Target, a nucleotidyltransferase from a Planctomycetota bacterium: MRLDLTNLGNAVDSLEAALKALGSCQGESFSVEIRETIKAGVVQNFEISYEMGWKFMKRWITGKLGTAALEGLSRKELFRLAGENGFIDNVEGWILFHHLRNQTTHTYSSDRADEVLDASPNLLSACRKLYQVIAKDND

Starting minibinder, 89 residues: MKEEKLKKFRKFLSKIFSNFIKIIKNGKLSPEQRKILIEFLKARLKLLSSQNNDIVTDFFANRFGLEPKDVDKEYKKIVKKAEKKLKKQ

Here is the predicted structure of the unmutated complex.
């Protein structure tokens, strides 16, 4: 079974670049407006990378185990199934990403944005691992 | 109303791309800071311009209450415009 990993890879690259931009703008010559724009970009890349991650995870499981394995599963149950099959190694992390993703649609509060920003490096790592798992076994 | 939603989406895209390009061109940036911001914008343009990017299209369609084809049309326009502006740098 073979998946086209281009869009997952592009999401990983975009999230990584956003995090580098965030790290470079701390307290220096960037205006508040620029820093907030970079932060919004990280939050958005978190959201897209999460969507890429769980949807590619679902596509991979469908190819390996068949469509019936996924019938009636919640998102959390999807992550547990992926963990049981060795496709991801941090089920609790993915459950946290899911929770944070559901909160981010209209992030006005700094507290919720900060939680997403704090989780973004872990999402990057998780998506990168998923990419590597698929790429190793991809036809 | 569809036109109001499209206007909102266009404003969002303009804020992301046009403001960043202005910063890159006109901002007081070290060479390293400029490079990092250019790489950020390029990676995002690559993600949005990829073929078969249904996940990204659906993400924005759901966020703005738009049809996927309208989202695809709009961000392809802004991506093309952003790419042209980066080349003239």
């Amino acid at each position: 079974m073979r998946l086209d990993l281009t869009n997952l890879g592009n999401a990983v690259d975009s999230l990584e670049a956003a995090l580098k931009a965030l790290g470079s703008c701390q307290g220096e010559s960037f205006s508040v407006e620029i820093r907030e724009t970079i932060k919004a970009g990280v939050v958005q890349n978190f959201e897209i990378s999460y969507e890429m991650g769980w949807k590619f995870m679902k596509r991979w499981i469908t190819g390996k185990l068949g469509t019936a394995a996924l019938e009636g599963l919640s998102r959390k149950e999807l992550f547990r199934l992926a963990g049981e099959n060795g496709f991801i190694d941090n089920v609790e992390g993915w459950i946290l990403f899911h929770h944070l993703r559901n909160q981010t649609t209209h992030t006005y509060s700094s507290d919720r944005a900060d939680e997403v920003l704090d989780a973004s490096p872990n999402l990057l790592s998780a998506c990168r691992k998923l990419y590597q798992v698929i790429a190793k076994d991809n036809d | 109303m569809k036109e109001e939603k499209l206007k909102k989406f266009r404003k969002f895209l303009s804020k992301i791309f046009s403001n960043f390009i202005k910063i890159i061109k006109n901002g007081k940036l070290s060479p390293e800071q400029r490079k990092i911001l250019i790489e950020f914008l390029k990676a995002r343009l690559k993600l949005l311009s990829s073929q078969n990017n249904d996940i990204v299209t659906d993400f924005f369609a759901n966020r703005f209450g738009l049809e996927p084809k309208d989202v695809d049309k709009e961000y392809k326009k802004i991506v093309k415009k952003a790419e042209k502006k980066l080349k003239k740098q």

The site is a largely helical face of the target, running from Asn7 to Ser24 and from Glu33 to Arg59, with Phe30 on a loop between. The binder meets it with three helices and their connecting loops. Nothing here is measured: structures and binding effects alike are model predictions. Every swap is in the binder, and the current lead is the best design so far.

## Mutant 1

Problem: What follows from F20Y in helix 1, with loop swaps K28R and N53S?

Solution: Predicted affinity falls. Tyr20 keeps phenylalanine's contact with the target's Thr37 but loses Ile38. Ser53 only grazes the target's Asn7, where Asn53 rested, and Arg28 finds no steady partner. Thinner packing may be responsible, but no single swap can be blamed.

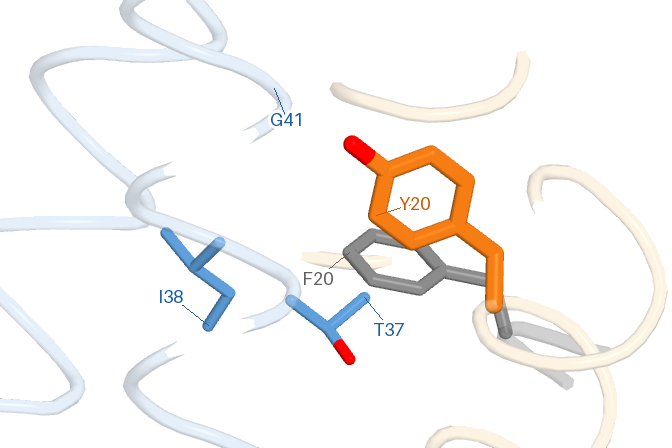
F20Y near the target's Thr37, Ile38 and Gly41, with the old side chain gray, the new one orange and target residues blue. In every panel, a dashed line is a polar contact in that particular model; the discussion ignores those that don't recur across predictions.

## Mutant 2

Problem: How does F20R fare alongside F59M in helix 3?

Solution: The modelled interface deteriorates. Charged Arg20 leaves the target's Thr37 and Ile38. Met59 holds the target's Ile48 and reaches Glu51, but gives up Gln44 and Glu47. Flexible chains probably cover these surfaces less well than the rings do.

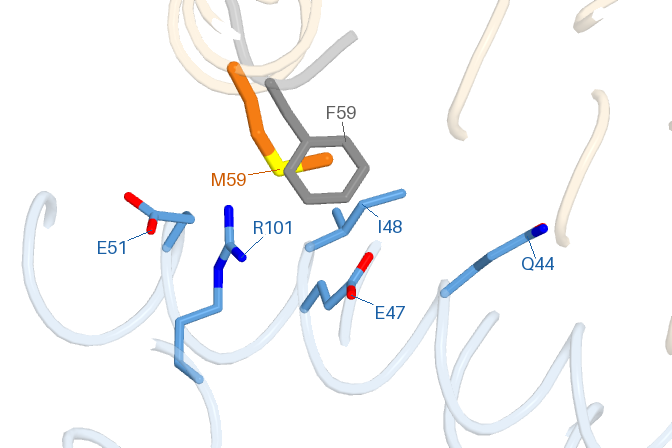
F59M beside the target's Gln44, Glu47, Ile48, Glu51 and Arg101.

## Mutant 3

Problem: What does a negative charge in helix 3, I55E, do?

Solution: It is predicted to diminish binding. Ile55 lies against the target's Glu51, Met52, Lys55 and Phe56. Glu55 keeps Met52 and Phe56, hydrogen-bonds to Asn7 and forms a salt bridge with Arg59, but the binder's Asp54 loses its own bridge there. A charge against this greasy patch seems a poor trade.

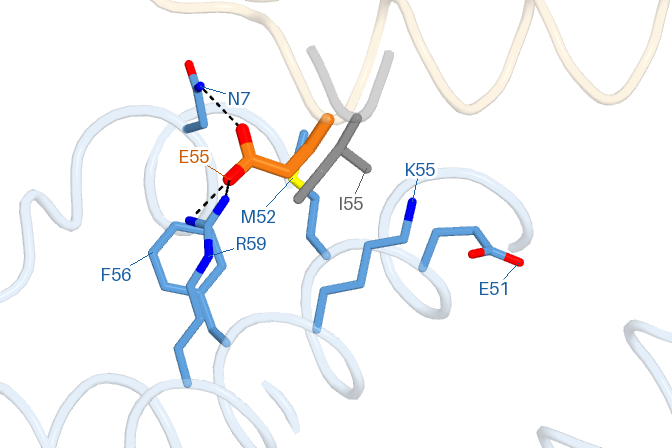
I55E among the target's Asn7, Glu51, Met52, Lys55, Phe56 and Arg59.

## Mutant 4

Problem: What happens when S50G removes a side chain just after helix 2?

Solution: Predicted affinity rises, and this becomes the current lead. Serine's hydrogen bonds to the target's Asn7 and Asn10 vanish. However, the binder's Gln51 gains a backbone hydrogen bond to Asn7, while Leu47 and Phe60 reach the target's Ile48. Glycine's flexibility may let the neighbours settle more favorably.

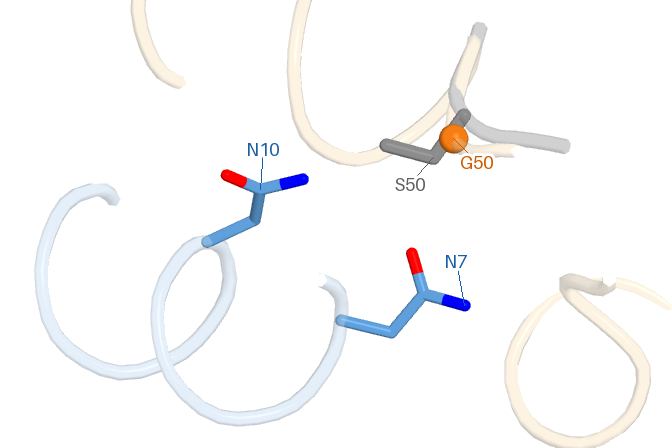
S50G next to the target's Asn7 and Asn10.

## Mutant 5

Problem: Does the isomer matter in helix 2, with L47I?

Solution: Yes: the modelled interface deteriorates. Both residues touch the target's Asn10, Ala11 and Ser14, but only leucine reaches Ile48. Isoleucine branches nearer the backbone, which probably leaves its bulk in the wrong place.

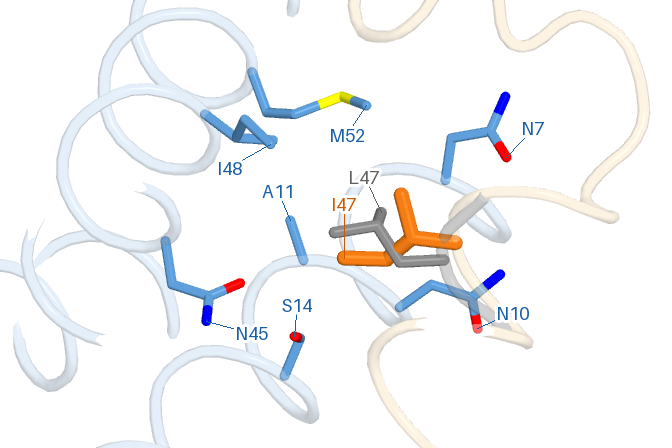
L47I with the target's Asn7, Asn10, Ala11, Ser14, Asn45, Ile48 and Met52.

## Mutant 6

Problem: What does a positive charge, Q51K, do in the loop before helix 3?

Solution: Predicted affinity holds steady, and the current lead stays. Either residue bonds to the target's Asn7 through its backbone, so the side chain appears to matter little.

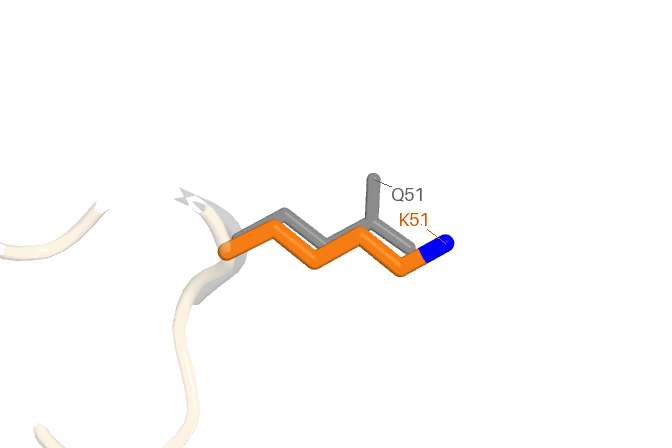
Q51K, with no target residue close enough to draw.

## Mutant 7

Problem: What comes of E39D in helix 2, with I55F and F59A in helix 3?

Solution: Predicted affinity falls sharply. Asp39, like glutamate, just brushes the target's Ala17. Phe55 trades the target's Glu51 for Asn7. Ala59 keeps the target's Ile48, adds Glu51 and a backbone bond to Arg101, but drops Glu47; the binder's Phe60 also leaves Ile48. Adding one ring and removing another may spoil the fit of helix 3.

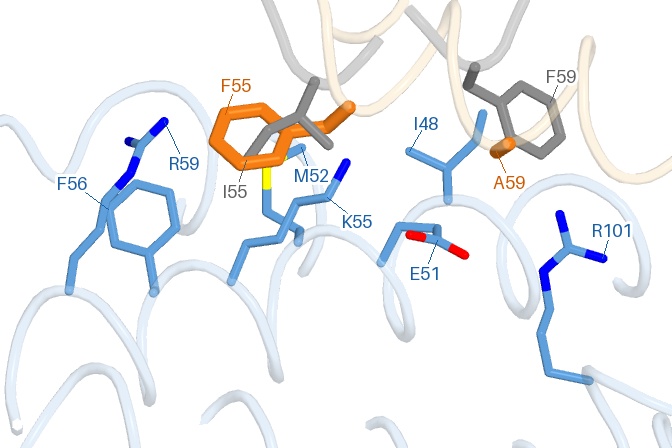
I55F and F59A against the target's Ile48, Glu51, Met52, Lys55, Phe56, Arg59 and Arg101.

## Mutant 8

Problem: How do K28P and L29V affect things from the loop after helix 1?

Solution: The modelled interface is no better or worse, so neither swap is kept. Neither old residue has a steady contact in the current lead. Pro28 skims the target's Ser29 and Val29 meets Phe30, evidently adding little at this edge.

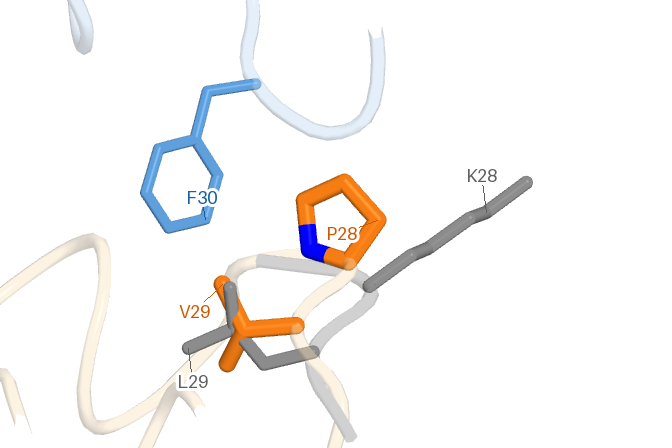
L29V and K28P near the target's Phe30.

## Mutant 9

Problem: And if L29V comes with I23L in helix 1 and L37F in helix 2?

Solution: Predicted affinity is essentially unchanged, and the current lead stands. Leu23 moves from the target's Ile34 to Phe30, which Val29 also touches. Phe37 adds the target's Ala21 and Cys25 to leucine's Phe30 and Ile38, while the binder's Phe40 loses Gly41. More contacts need not mean a better fit.

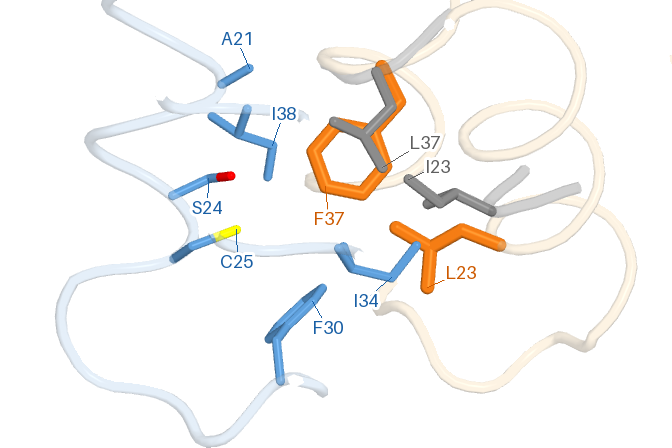
L37F and I23L with the target's Ala21, Ser24, Cys25, Phe30, Ile34 and Ile38.

## Mutant 10

Problem: What does F20L do on its own?

Solution: Predicted binding stays level, and the swap is not kept. Leu20 loses the ring's contact with the target's Thr37, which therefore looks dispensable. Lost contact at this position alone may not explain the earlier declines.

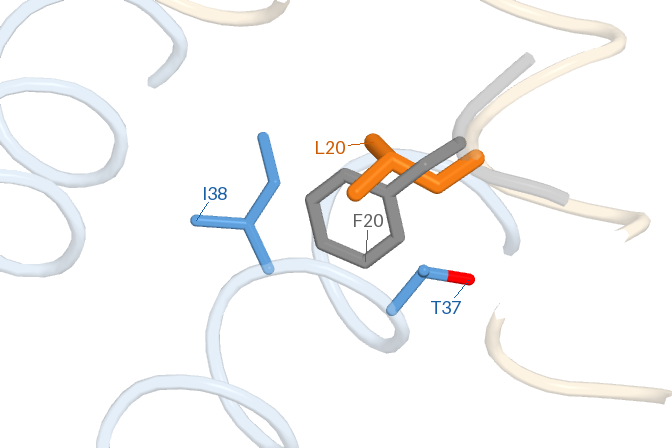
F20L near the target's Thr37 and Ile38.

## Mutant 11

Problem: What about R44Y in helix 2 and F64Y in helix 3?

Solution: The pair is predicted to boost binding and joins the current lead. Tyr44 retains arginine's hydrogen bond to the target's Gln44 and also lies against that residue. Position 64 has no steady target contact either way. Tyr44, offering both a ring and a polar tip, is the likelier cause, though it is not tested alone.

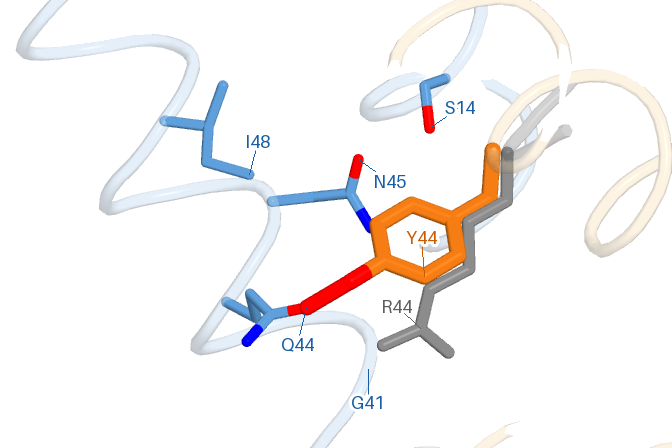
R44Y among the target's Ser14, Gly41, Gln44, Asn45 and Ile48.

## Mutant 12

Problem: Where do F20D and the helix 2 swaps Y44I and K46R take us?

Solution: The modelled interface deteriorates badly. Ile44 loses both the bond and the packing with the target's Gln44. Asp20 hardly reaches the target's Thr37, and Arg46 loosens lysine's contact with Asn10. All three weaken contacts, so the cost may be shared.

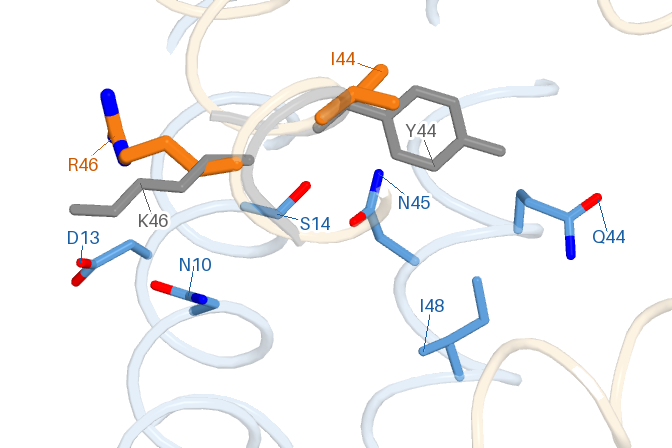
Y44I and K46R with the target's Asn10, Asp13, Ser14, Gln44, Asn45 and Ile48.

## Mutant 13

Problem: What results from one swap per helix, I23V, A43S and F60A?

Solution: Predicted affinity shows no real change, so none is adopted. Val23 keeps the target's Ile34 and Thr37 and adds Glu33; Ser43, like alanine, touches Ser14. Ala60 leaves the target's Gln44, and the binder's Tyr44 loses its hydrogen bond there. Gains may offset losses, or that bond may be nonessential.

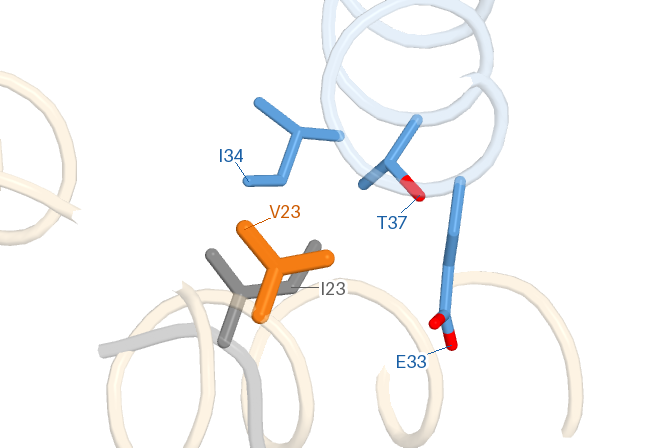
I23V beside the target's Glu33, Ile34 and Thr37.

## Mutant 14

Problem: What if Q51K is paired with D54E in helix 3?

Solution: The modelled interface holds its ground, as does the current lead. Lys51 preserves the backbone bond to the target's Asn7, and Glu54 preserves the salt bridge with Arg59. Either acid seems to serve.

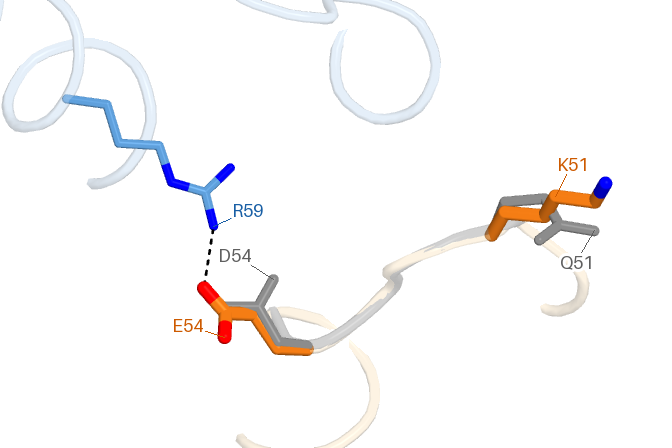
Q51K and D54E, with the target's Arg59.

## Mutant 15

Problem: How does F20Y fare with K46L and N53I?

Solution: The trio is predicted to diminish binding greatly. Tyr20 adds the target's Ile38 to Thr37, and Leu46 keeps lysine's contact with Asn10. Ile53 cannot make asparagine's hydrogen bond to the target's Asn7, and the binder's Phe40 slips off Ala21 and Gly41. These losses may contribute, but the contacts do not fully explain so large a drop.

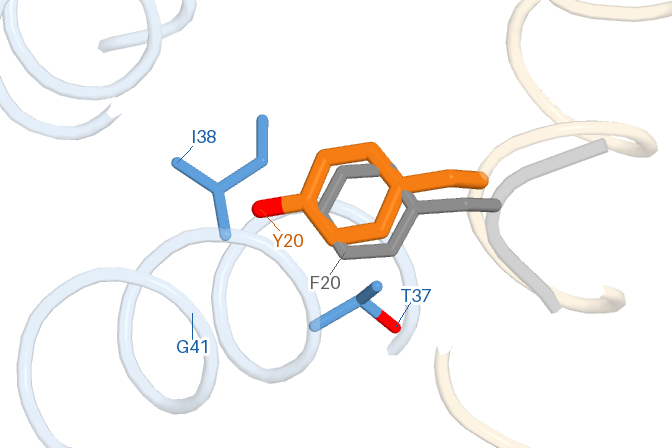
F20Y beside the target's Thr37, Ile38 and Gly41.

## Mutant 16

Problem: What follows from M1S at the N-terminus, A43K in helix 2 and Q51K?

Solution: The modelled interface improves, and all three swaps are kept. Ala43 touches only the target's Ser14, whereas Lys43 stretches across Asp13, Ser14 and Ala17, bringing positive charge near an acid. Position 1 makes no steady contact, and Q51K, neutral alone, keeps its backbone bond. That points to Lys43 without isolating it.

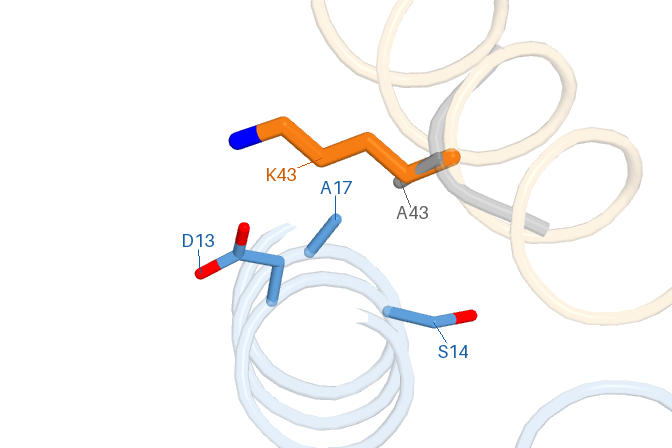
A43K along the target's Asp13, Ser14 and Ala17.

## What the target wants

Mutant 16 is the overall best, carrying M1S, A43K, R44Y, S50G, Q51K and F64Y. Its predicted binding is far better than the starting design's, and its interface is modelled with confidence.

Final sequence: SKEEKLKKFRKFLSKIFSNFIKIIKNGKLSPEQRKILIEFLKKYLKLLSGKNNDIVTDFFANRYGLEPKDVDKEYKKIVKKAEKKLKKQ

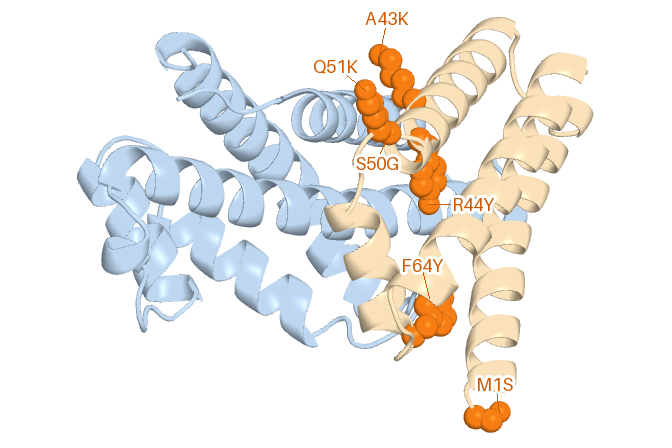
The final complex, target pale blue and binder pale orange, with side chains that differ from the start as orange spheres.

In binder helix 2, the predictions favor leucine at 47 to reach the target's Ile48 and, less certainly, tyrosine at 44 against Gln44 and lysine at 43 near Asp13. Phe40, never swapped, covers the target's Ala17, Ala18, Ala21 and Gly41. In the following loop they favor glycine at 50, with backbone bonds from 51 and 52 to the target's Asn7.

In helix 3 they favor an acid at 54 for the target's Arg59, isoleucine at 55 against Met52 and Phe56, and probably phenylalanine at 59 over Ile48. Binder positions 23, 28, 29 and 37 tolerate the combinations tried.

The predictions argue against glutamate at binder position 55 and isoleucine at 47. Charged residues or tyrosine at 20, and replacements for Asn53, also warrant caution, though each appears only alongside other swaps.